Reading the interface of a nanobody against a YmaF family protein

The starting design is a nanobody that sits mainly against the strands of its target, a YmaF family protein from Bacillaceae (possibly just one domain of it). Nothing here rests on binding measurements: every structure and every effect is a prediction.

Target sequence: MECTRQPLQIPHAHFFQGVTEMKEGHFHNLTGFSKPLNGNSYDGHFHYIEGLTTFDNQHYHRYYAKTGPPIPMLDGSHYHLFFGKSYRNYTDSEPTQFGGVVYSQQQRPVHQHFYSGRTSGPIGY

Starting nanobody: QVQLVESGGGLAKPGGSLRLSCVATGTILRLLIMGWYRQAPGKDRELVAEILSNGLTNYADSVKGRFTISRDDAKNAVYLQMSDLKSEDTAVYYCNIYALLRRGGEDEGYLYWGQGTRVTVSS

Computed backbone of the complex, before any changes:
Amino acid sequence: MECTRQPLQIPHAHFFQGVTEMKEGHFHNLTGFSKPLNGNSYDGHFHYIEGLTTFDNQHYHRYYAKTGPPIPMLDGSHYHLFFGKSYRNYTDSEPTQFGGVVYSQQQRPVHQHFYSGRTSGPIGY
Amino acid sequence: QVQLVESGGGLAKPGGSLRLSCVATGTILRLLIMGWYRQAPGKDRELVAEILSNGLTNYADSVKGRFTISRDDAKNAVYLQMSDLKSEDTAVYYCNIYALLRRGGEDEGYLYWGQGTRVTVSS
């Protein structure tokens, strides 16, 4: 075997999309952009994702997760899969402004959702 | 350790129906995303249908209205009901499952693929 150069690690991020499981009669969507880093389809890198779910059933959840490693695509790019468990929702009994959003005035059982999703190919470069 | 067992493929006539099944064996903590892909001779593998953990589905345009994906998490299974089959549906069909397993005290996600089941639609 001849020695070959390692593929370049290129700065990039990913658009991501995901959904929570159905729980308490509803679910949420997750969308956003991953944190960037330098990487390629074969180096085992991962991205952090974070944000707020969609506002459904008069509330939302925060989330934070590490993606899995790159999954190569036929065109030489890659995507990532991810999963996690959202943070608990807030209730109306003690309204809190978090991230500039005022929570619903209706009482809700405190709960969490498991979520999963995938990224686009690389973006930003 | 986790194995996907596909079944239900075979020969069909145009306009006919087939139902593909894929069952995961082994210890699985949670099933996340399940889907069906296909690969015709000389072509790239393409998504046919997928079903998300909340029950939402996505279909390739070429199969919308003819194919229906479903899942049964209690049986660790995903199904593809194929109706109004056409010659262009001829391919090897692969299921895949993104699942969580407990590994070394941590939950880790793995993407598993089946070995494929052949579907042939010919007059």
């Amino acid at each position: 075997m001849e020695c070959t150069r390692q593929p370049l690690q290129i700065p990039h991020a990913h658009f991501f999309q995901g959904v929570t499981e159905m729980k308490e009669g509803h679910f949420h969507n997750l969308t956003g952009f991953s944190k960037p880093l330098n990487g390629n389809s074969y180096d085992g890198h991962f991205h952090y994702i974070e944000g707020l779910t969609t506002f459904d059933n008069q509330h939302y959840h925060r989330y934070y997760a590490k993606t899995g490693p790159p999954i190569p695509m036929l065109d030489g790019s890659h995507y990532h899969l991810f999963f996690g468990k959202s943070y608990r929702n807030y209730t109306d009994s003690e309204p809190t402004q978090f991230g500039g959003v005022v929570y619903s005035q209706q009482q809700r059982p405190v709960h969490q959702h498991f979520y999963s999703g995938r990224t686009s190919g690389p973006i930003g470069y | 350790q986790v194995q996907l067992v596909e079944s239900g493929g075979g020969l069909a006539k145009p306009g006919g129906s087939l139902r593909l099944s894929c069952v995961a064996t082994g210890t699985i903590l949670r099933l996340l995303i399940m889907g069906w892909y296909r690969q015709a001779p000389g072509k790239d593998r393409e998504l046919v249908a997928e079903i998300l953990s909340n029950g939402l589905t996505n279909y390739a345009d070429s199969v919308k209205g003819r194919f229906t994906i479903s899942r049964d998490d209690a049986k660790n299974a995903v199904y593809l009901q194929m109706s109004d089959l056409k010659s262009e549906d001829t391919a090897v069909y692969y299921c895949n499952i993104y699942a969580l397993l407990r590994r070394g005290g941590e939950d880790e996600g793995y993407l598993y693929w089946g070995q494929g089941t052949r579907v042939t639609v010919s007059s």

Residues are numbered sequentially along each chain, not by an antibody convention. From CDR1, Arg30 forms a salt bridge with the target's Glu21, while Leu32 and Ile33 rest on the strands. CDR2 covers the target's Val19 and Phe27, and its Glu50 pairs with the target's Arg118. CDR3 lies over the target's Leu81, Phe82, Phe83 and Phe114, and framework Asp44 meets the target's Leu74. Each variant carries one replacement in the nanobody and is compared with the incumbent, the best design so far.

1. What follows from changing Arg30 to Glu in CDR1, where the arginine pairs with the target's Glu21 and leans on Phe114? The replacement is expected to reduce affinity greatly. No reliable binding pose emerges, probably because an attraction to Glu21 becomes a repulsion between like charges.

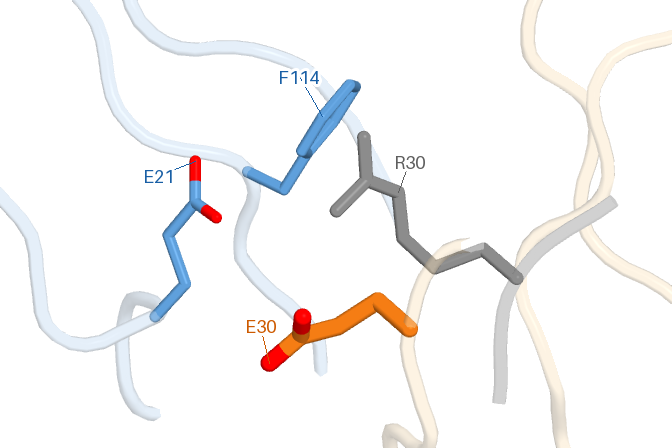
Arg30 to Glu near Glu21 and Phe114, with the old side chain gray, the new one orange and target residues blue. Here and below, any dashes link polar atoms that lie close in one sampled model; some don't hold up in repeat predictions, and the text doesn't count them.

2. Gly109 in CDR3 only grazes the target's Phe83, so how does Gly109 to Leu fare? It ranks far lower, and the calculation cannot place it with confidence. Leucine might seem a natural partner for an aromatic ring, but the loop may lack room for it or depend on backbone shapes that glycine adopts easily.

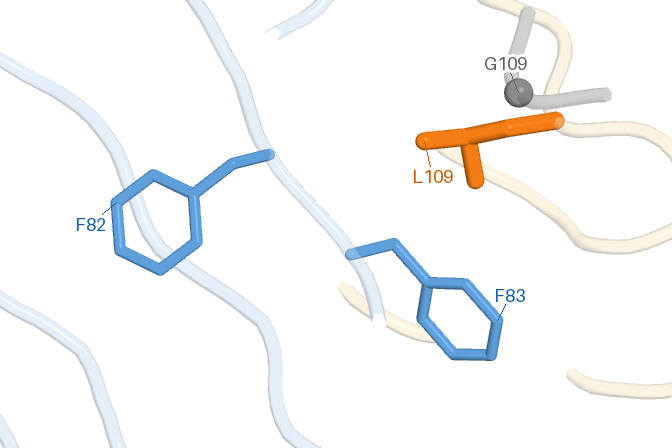
Gly109 to Leu, with the target's Phe82 and Phe83.

3. Leu56 in CDR2 rests against Phe27 in a target loop; what does Leu56 to Arg do? The ranking hardly moves, and the incumbent stays. The arginine gives up the Phe27 contact and forms a hydrogen bond to the target's Asn29, perhaps an even trade.

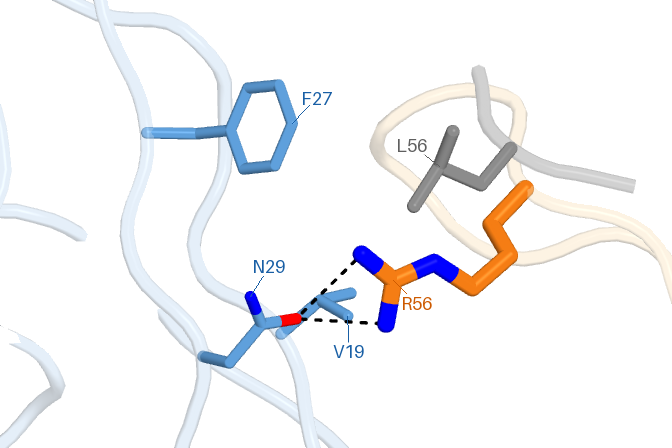
Leu56 to Arg among the target's Val19, Phe27 and Asn29.

4. How does the calculation treat Gly109 to Lys, which puts a flexible, charged chain where glycine skims the target's Phe83? It strongly disfavors the variant and finds no dependable pose. Since both leucine and lysine lose, the trouble seems to lie in adding a side chain more than in its charge.

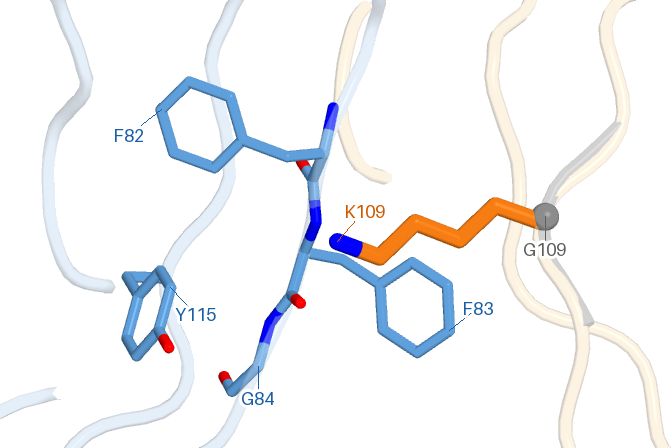
Gly109 to Lys with the designs superimposed, showing the target's Phe82, Phe83, Gly84 and Tyr115.

5. And what of Gly109 to Ser, a small polar residue at the same glancing contact with the target's Phe83? This ranks plainly lower, though the loss is milder. Serine does settle against Phe83, so the cost presumably arises elsewhere, perhaps in the loop's freedom to bend.

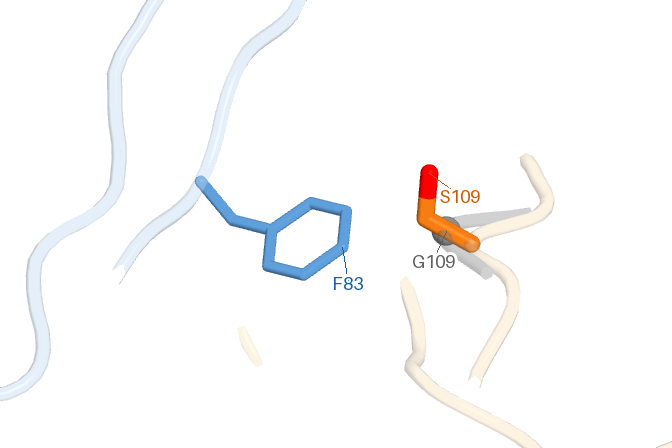
Gly109 to Ser beside the target's Phe83.

6. Leu100 in CDR3 touches the target's Phe83 and Phe114; what is the effect of Leu100 to Val? It is expected to enhance affinity greatly, and the variant becomes the incumbent. Valine keeps Phe83 but no longer reaches Phe114. Meanwhile, the nanobody's Tyr98 gains a hydrogen bond to the backbone of the target's Phe82, and its Asp107 comes to rest on Phe83. The shorter side chain may let CDR3 seat more closely.

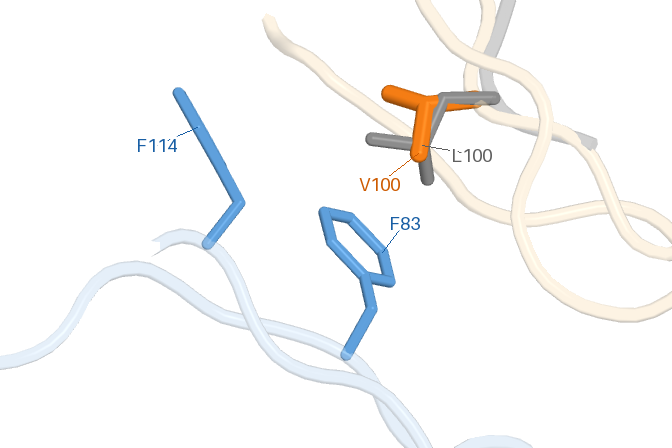
Leu100 to Val, with the target's Phe83 and Phe114.

7. With Val100 carried forward and Leu56 still on the target's Phe27, how does Leu56 to Arg compare now? Again it ranks about level, and leucine is retained. This time the arginine lies against Phe27, suggesting that its long carbon chain can stand in for leucine.

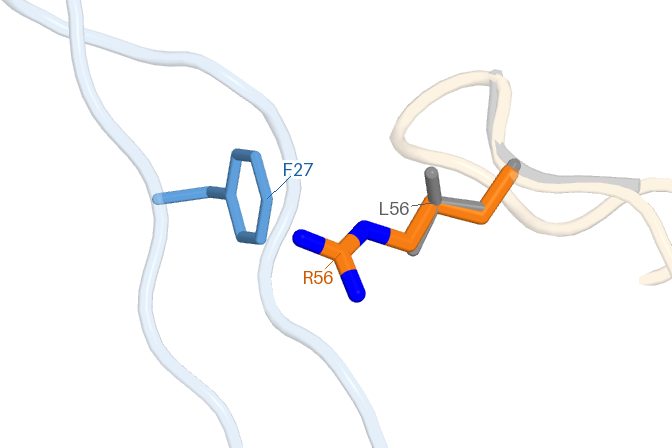
Leu56 to Arg next to the target's Phe27.

8. What happens with Gly109 to Trp, which offers a large aromatic ring where glycine just brushes the target's Phe83? The variant falls far below the incumbent and has no trustworthy pose. Any benefit from ring stacking is apparently outweighed by crowding or distortion of the loop.

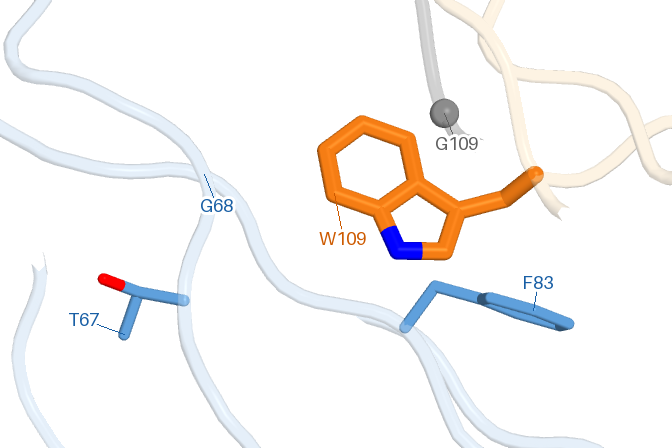
Gly109 to Trp, with the target's Thr67, Gly68 and Phe83.

9. Ser53 in CDR2 makes only faint contact with the target's Val19, Thr20, Glu21 and Ser116; where does Ser53 to Ile rank? It ranks plainly higher and takes over as the incumbent, which now carries Ile53 and Val100. Isoleucine nestles against Val19, Thr20, Glu21 and Phe114, probably filling a hollow that serine leaves open. The nanobody's Asp107 loses its contact with Phe83, so that contact appears dispensable.

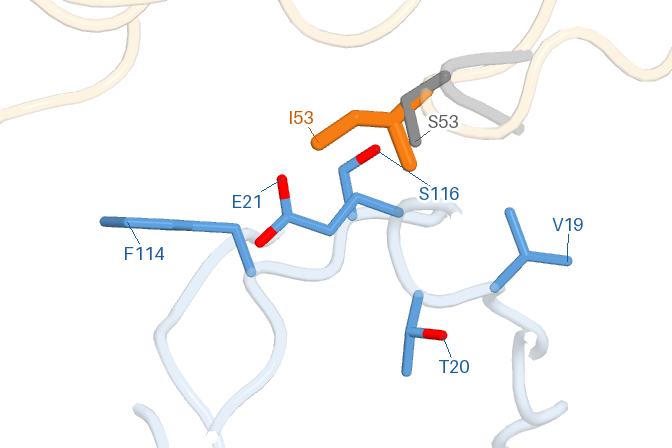
Ser53 to Ile amid the target's Val19, Thr20, Glu21, Phe114 and Ser116.

10. Leu111 in CDR3 sits on the target's Leu81; what does Leu111 to Phe bring? A large reduction in affinity is expected. The ring keeps Leu81 and also reaches the target's Ile71, but the hydrogen bond from the nanobody's Tyr98 to the Phe82 backbone disappears. The extra bulk may nudge CDR3 out of position, at a cost the added contact cannot repay.

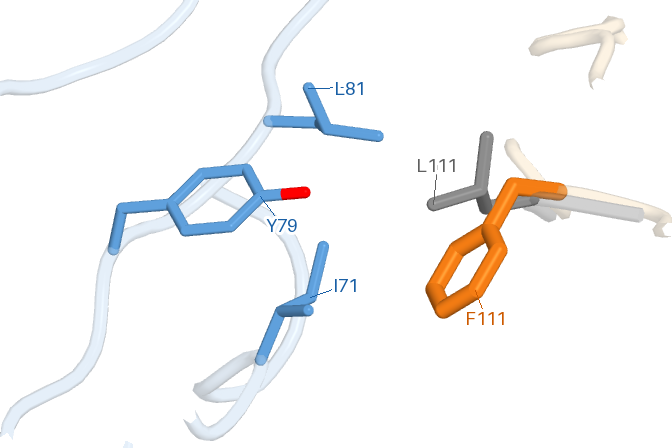
Leu111 to Phe near the target's Ile71, Tyr79 and Leu81.

11. Gly109 still lies at the edge of the target's Phe83, so how does Gly109 to Lys behave alongside Ile53 and Val100? Once more it is heavily disfavored, and its placement is uncertain. The changes elsewhere do not seem to relax the constraint on this part of the loop.

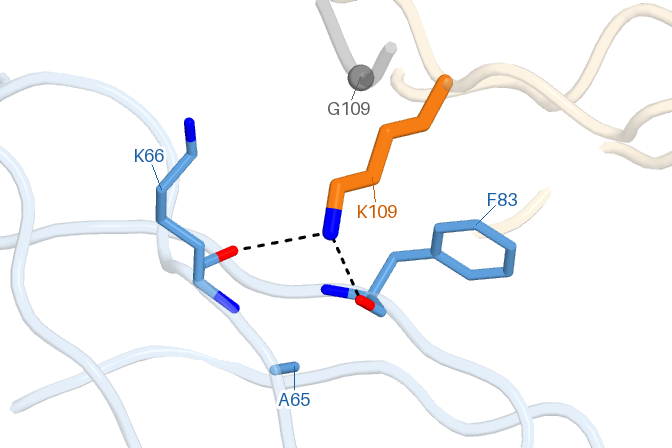
Gly109 to Lys, with the target's Ala65, Lys66 and Phe83.

12. What about Gly109 to Met, a pliable nonpolar chain in place of glycine's slight touch on the target's Phe83? It ranks much lower. Methionine lies on Phe83, but the nanobody shifts. Its Ile33 moves from the target's Gly117 to Leu81 and Ser116, and its Leu47 meets Tyr79, while its Leu32 leaves Ser116 and its Asp44 leaves Leu74. Accommodating the side chain seems to force a poorer overall fit.

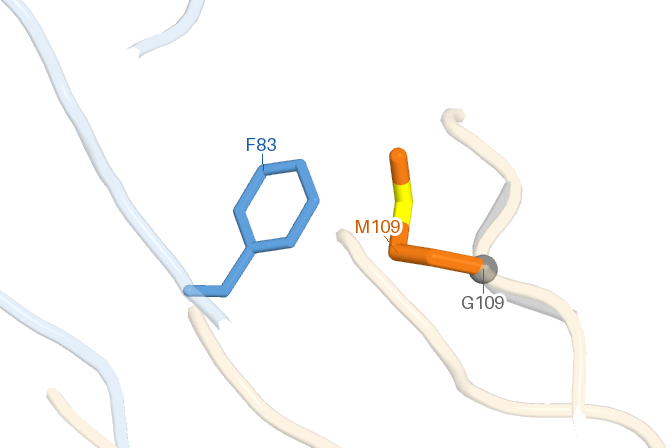
Gly109 to Met with the designs superimposed, beside the target's Phe83.

13. Tyr98 in CDR3 lies across the target's Leu81, Phe82 and Phe83 and hydrogen bonds to the Phe82 backbone; how is Tyr98 to Arg judged? The calculation strongly disfavors it and yields no convincing pose. Arginine can donate hydrogen bonds, but its charged tip is probably a poor substitute for a ring on this hydrophobic patch.

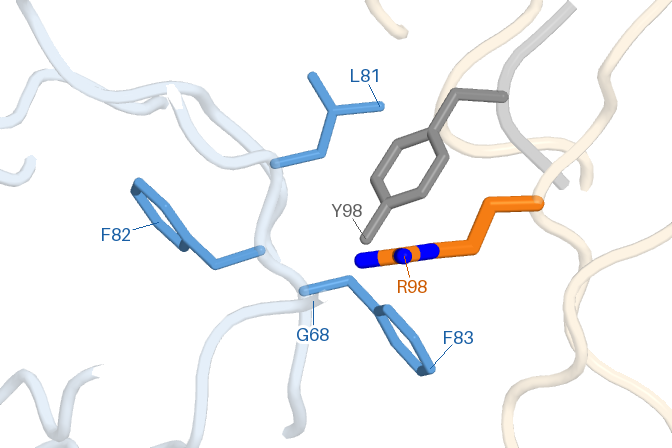
Tyr98 to Arg, with the target's Gly68, Leu81, Phe82 and Phe83.

14. Leu32 in CDR1 spans the target's Phe83 and Ser116; what comes of Leu32 to Val? Predicted affinity drops sharply. Valine holds Phe83 but loses Ser116, the nanobody's Ile33 leaves Gly117, and the Tyr98 hydrogen bond is gone. New contacts from the nanobody's Arg30 to Phe83 and Ile53 to Tyr115 do not compensate. The same shortening that helps at position 100 seems here to remove a support for the surrounding interface.

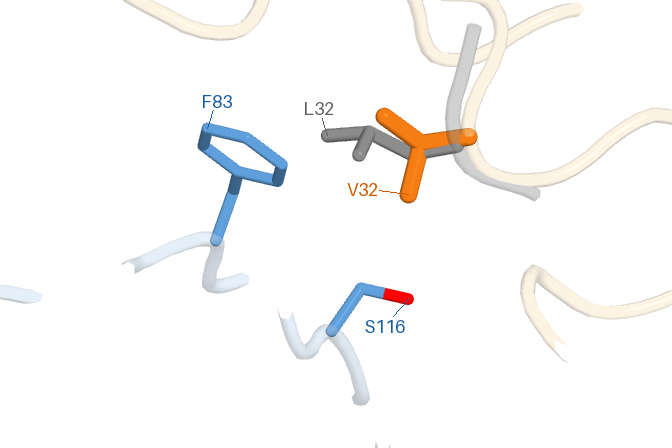
Leu32 to Val, with the target's Phe83 and Ser116.

15. Asn54 in CDR2 is in contact with the target's Val19, Glu21 and Phe27; how does Asn54 to Phe turn out? It ranks well below the incumbent, by a large margin, and cannot be positioned reliably. With no firm contacts to inspect, the cause is uncertain, though the ring may be too large or the loop may need asparagine's backbone preferences.

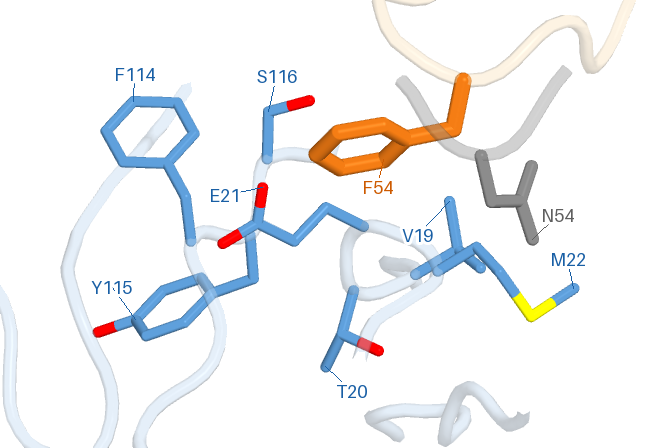
Asn54 to Phe near the target's Val19, Glu21, Met22 and Phe114.

16. Arg30 still pairs with the target's Glu21 and rests on Phe114, so what is the effect of Arg30 to Ser? The replacement is expected to reduce affinity plainly. Serine forms no salt bridge and scarcely reaches Phe114. The loss is milder than with glutamate in the starting design, consistent with removing an attraction without adding a repulsion.

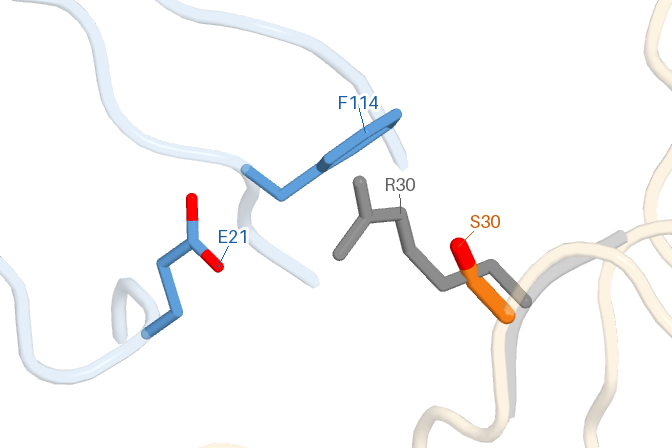
Arg30 to Ser, with the target's Glu21 and Phe114.

17. Ile53 lies against the target's Val19, Thr20, Glu21 and Phe114; where does Ile53 to Trp land? Far lower in the ranking, with no credible pose. Taken with the serine comparison, this suggests a hollow of limited size, which isoleucine fills and tryptophan overfills.

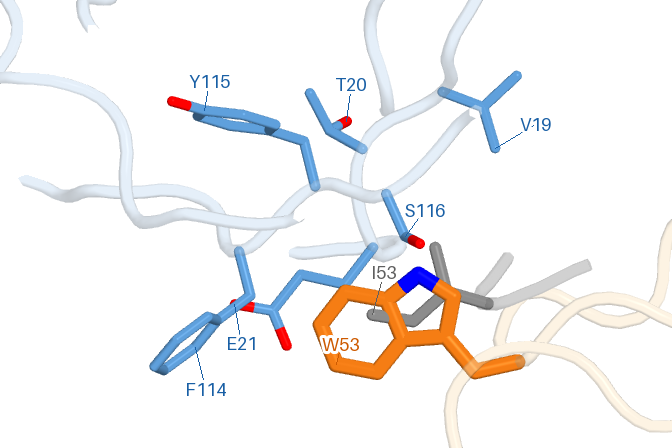
Ile53 to Trp among the target's Val19, Thr20, Glu21, Phe114 and Tyr115.

The best design overall combines Leu100 to Val with Ser53 to Ile. It ranks far higher than the start, and its interface is predicted with confidence.

Final nanobody: QVQLVESGGGLAKPGGSLRLSCVATGTILRLLIMGWYRQAPGKDRELVAEILINGLTNYADSVKGRFTISRDDAKNAVYLQMSDLKSEDTAVYYCNIYAVLRRGGEDEGYLYWGQGTRVTVSS

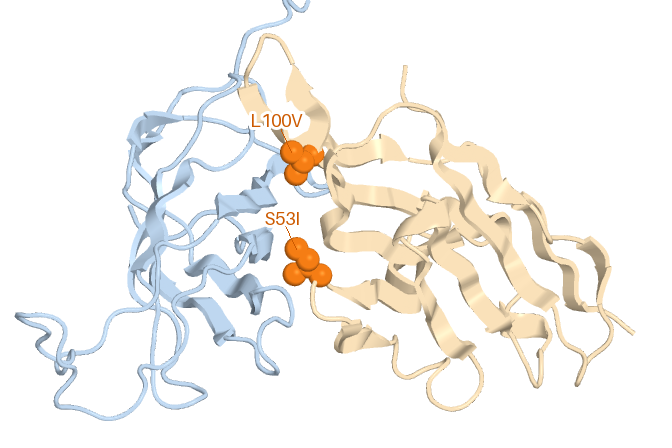
The final complex, with the target pale blue, the nanobody pale orange and the side chains that differ from the start as orange spheres.

Against this target, the predictions favor closely fitted hydrophobic side chains. On the patch formed by the target's Leu81, Phe82 and Phe83, they favor tyrosine at nanobody position 98, with its hydrogen bond to the backbone, a compact valine at 100, and leucines at 32 and 111. Around the target's Val19 and Glu21, they favor a medium-sized isoleucine at 53, asparagine over phenylalanine at 54, and arginine at 30 for the salt bridge. Position 56 accepts leucine or arginine. The contacts of the nanobody's Ile33, Asp44, Glu50 and Leu52 persist in the final design, but those positions are untested.

The predictions disfavor every replacement tried for Gly109, large rings at 53, 54 and 111, shortening at 32, arginine at 98, and loss or reversal of the charge at 30. An added contact appears worthwhile only when the rest of the interface can stay seated around it.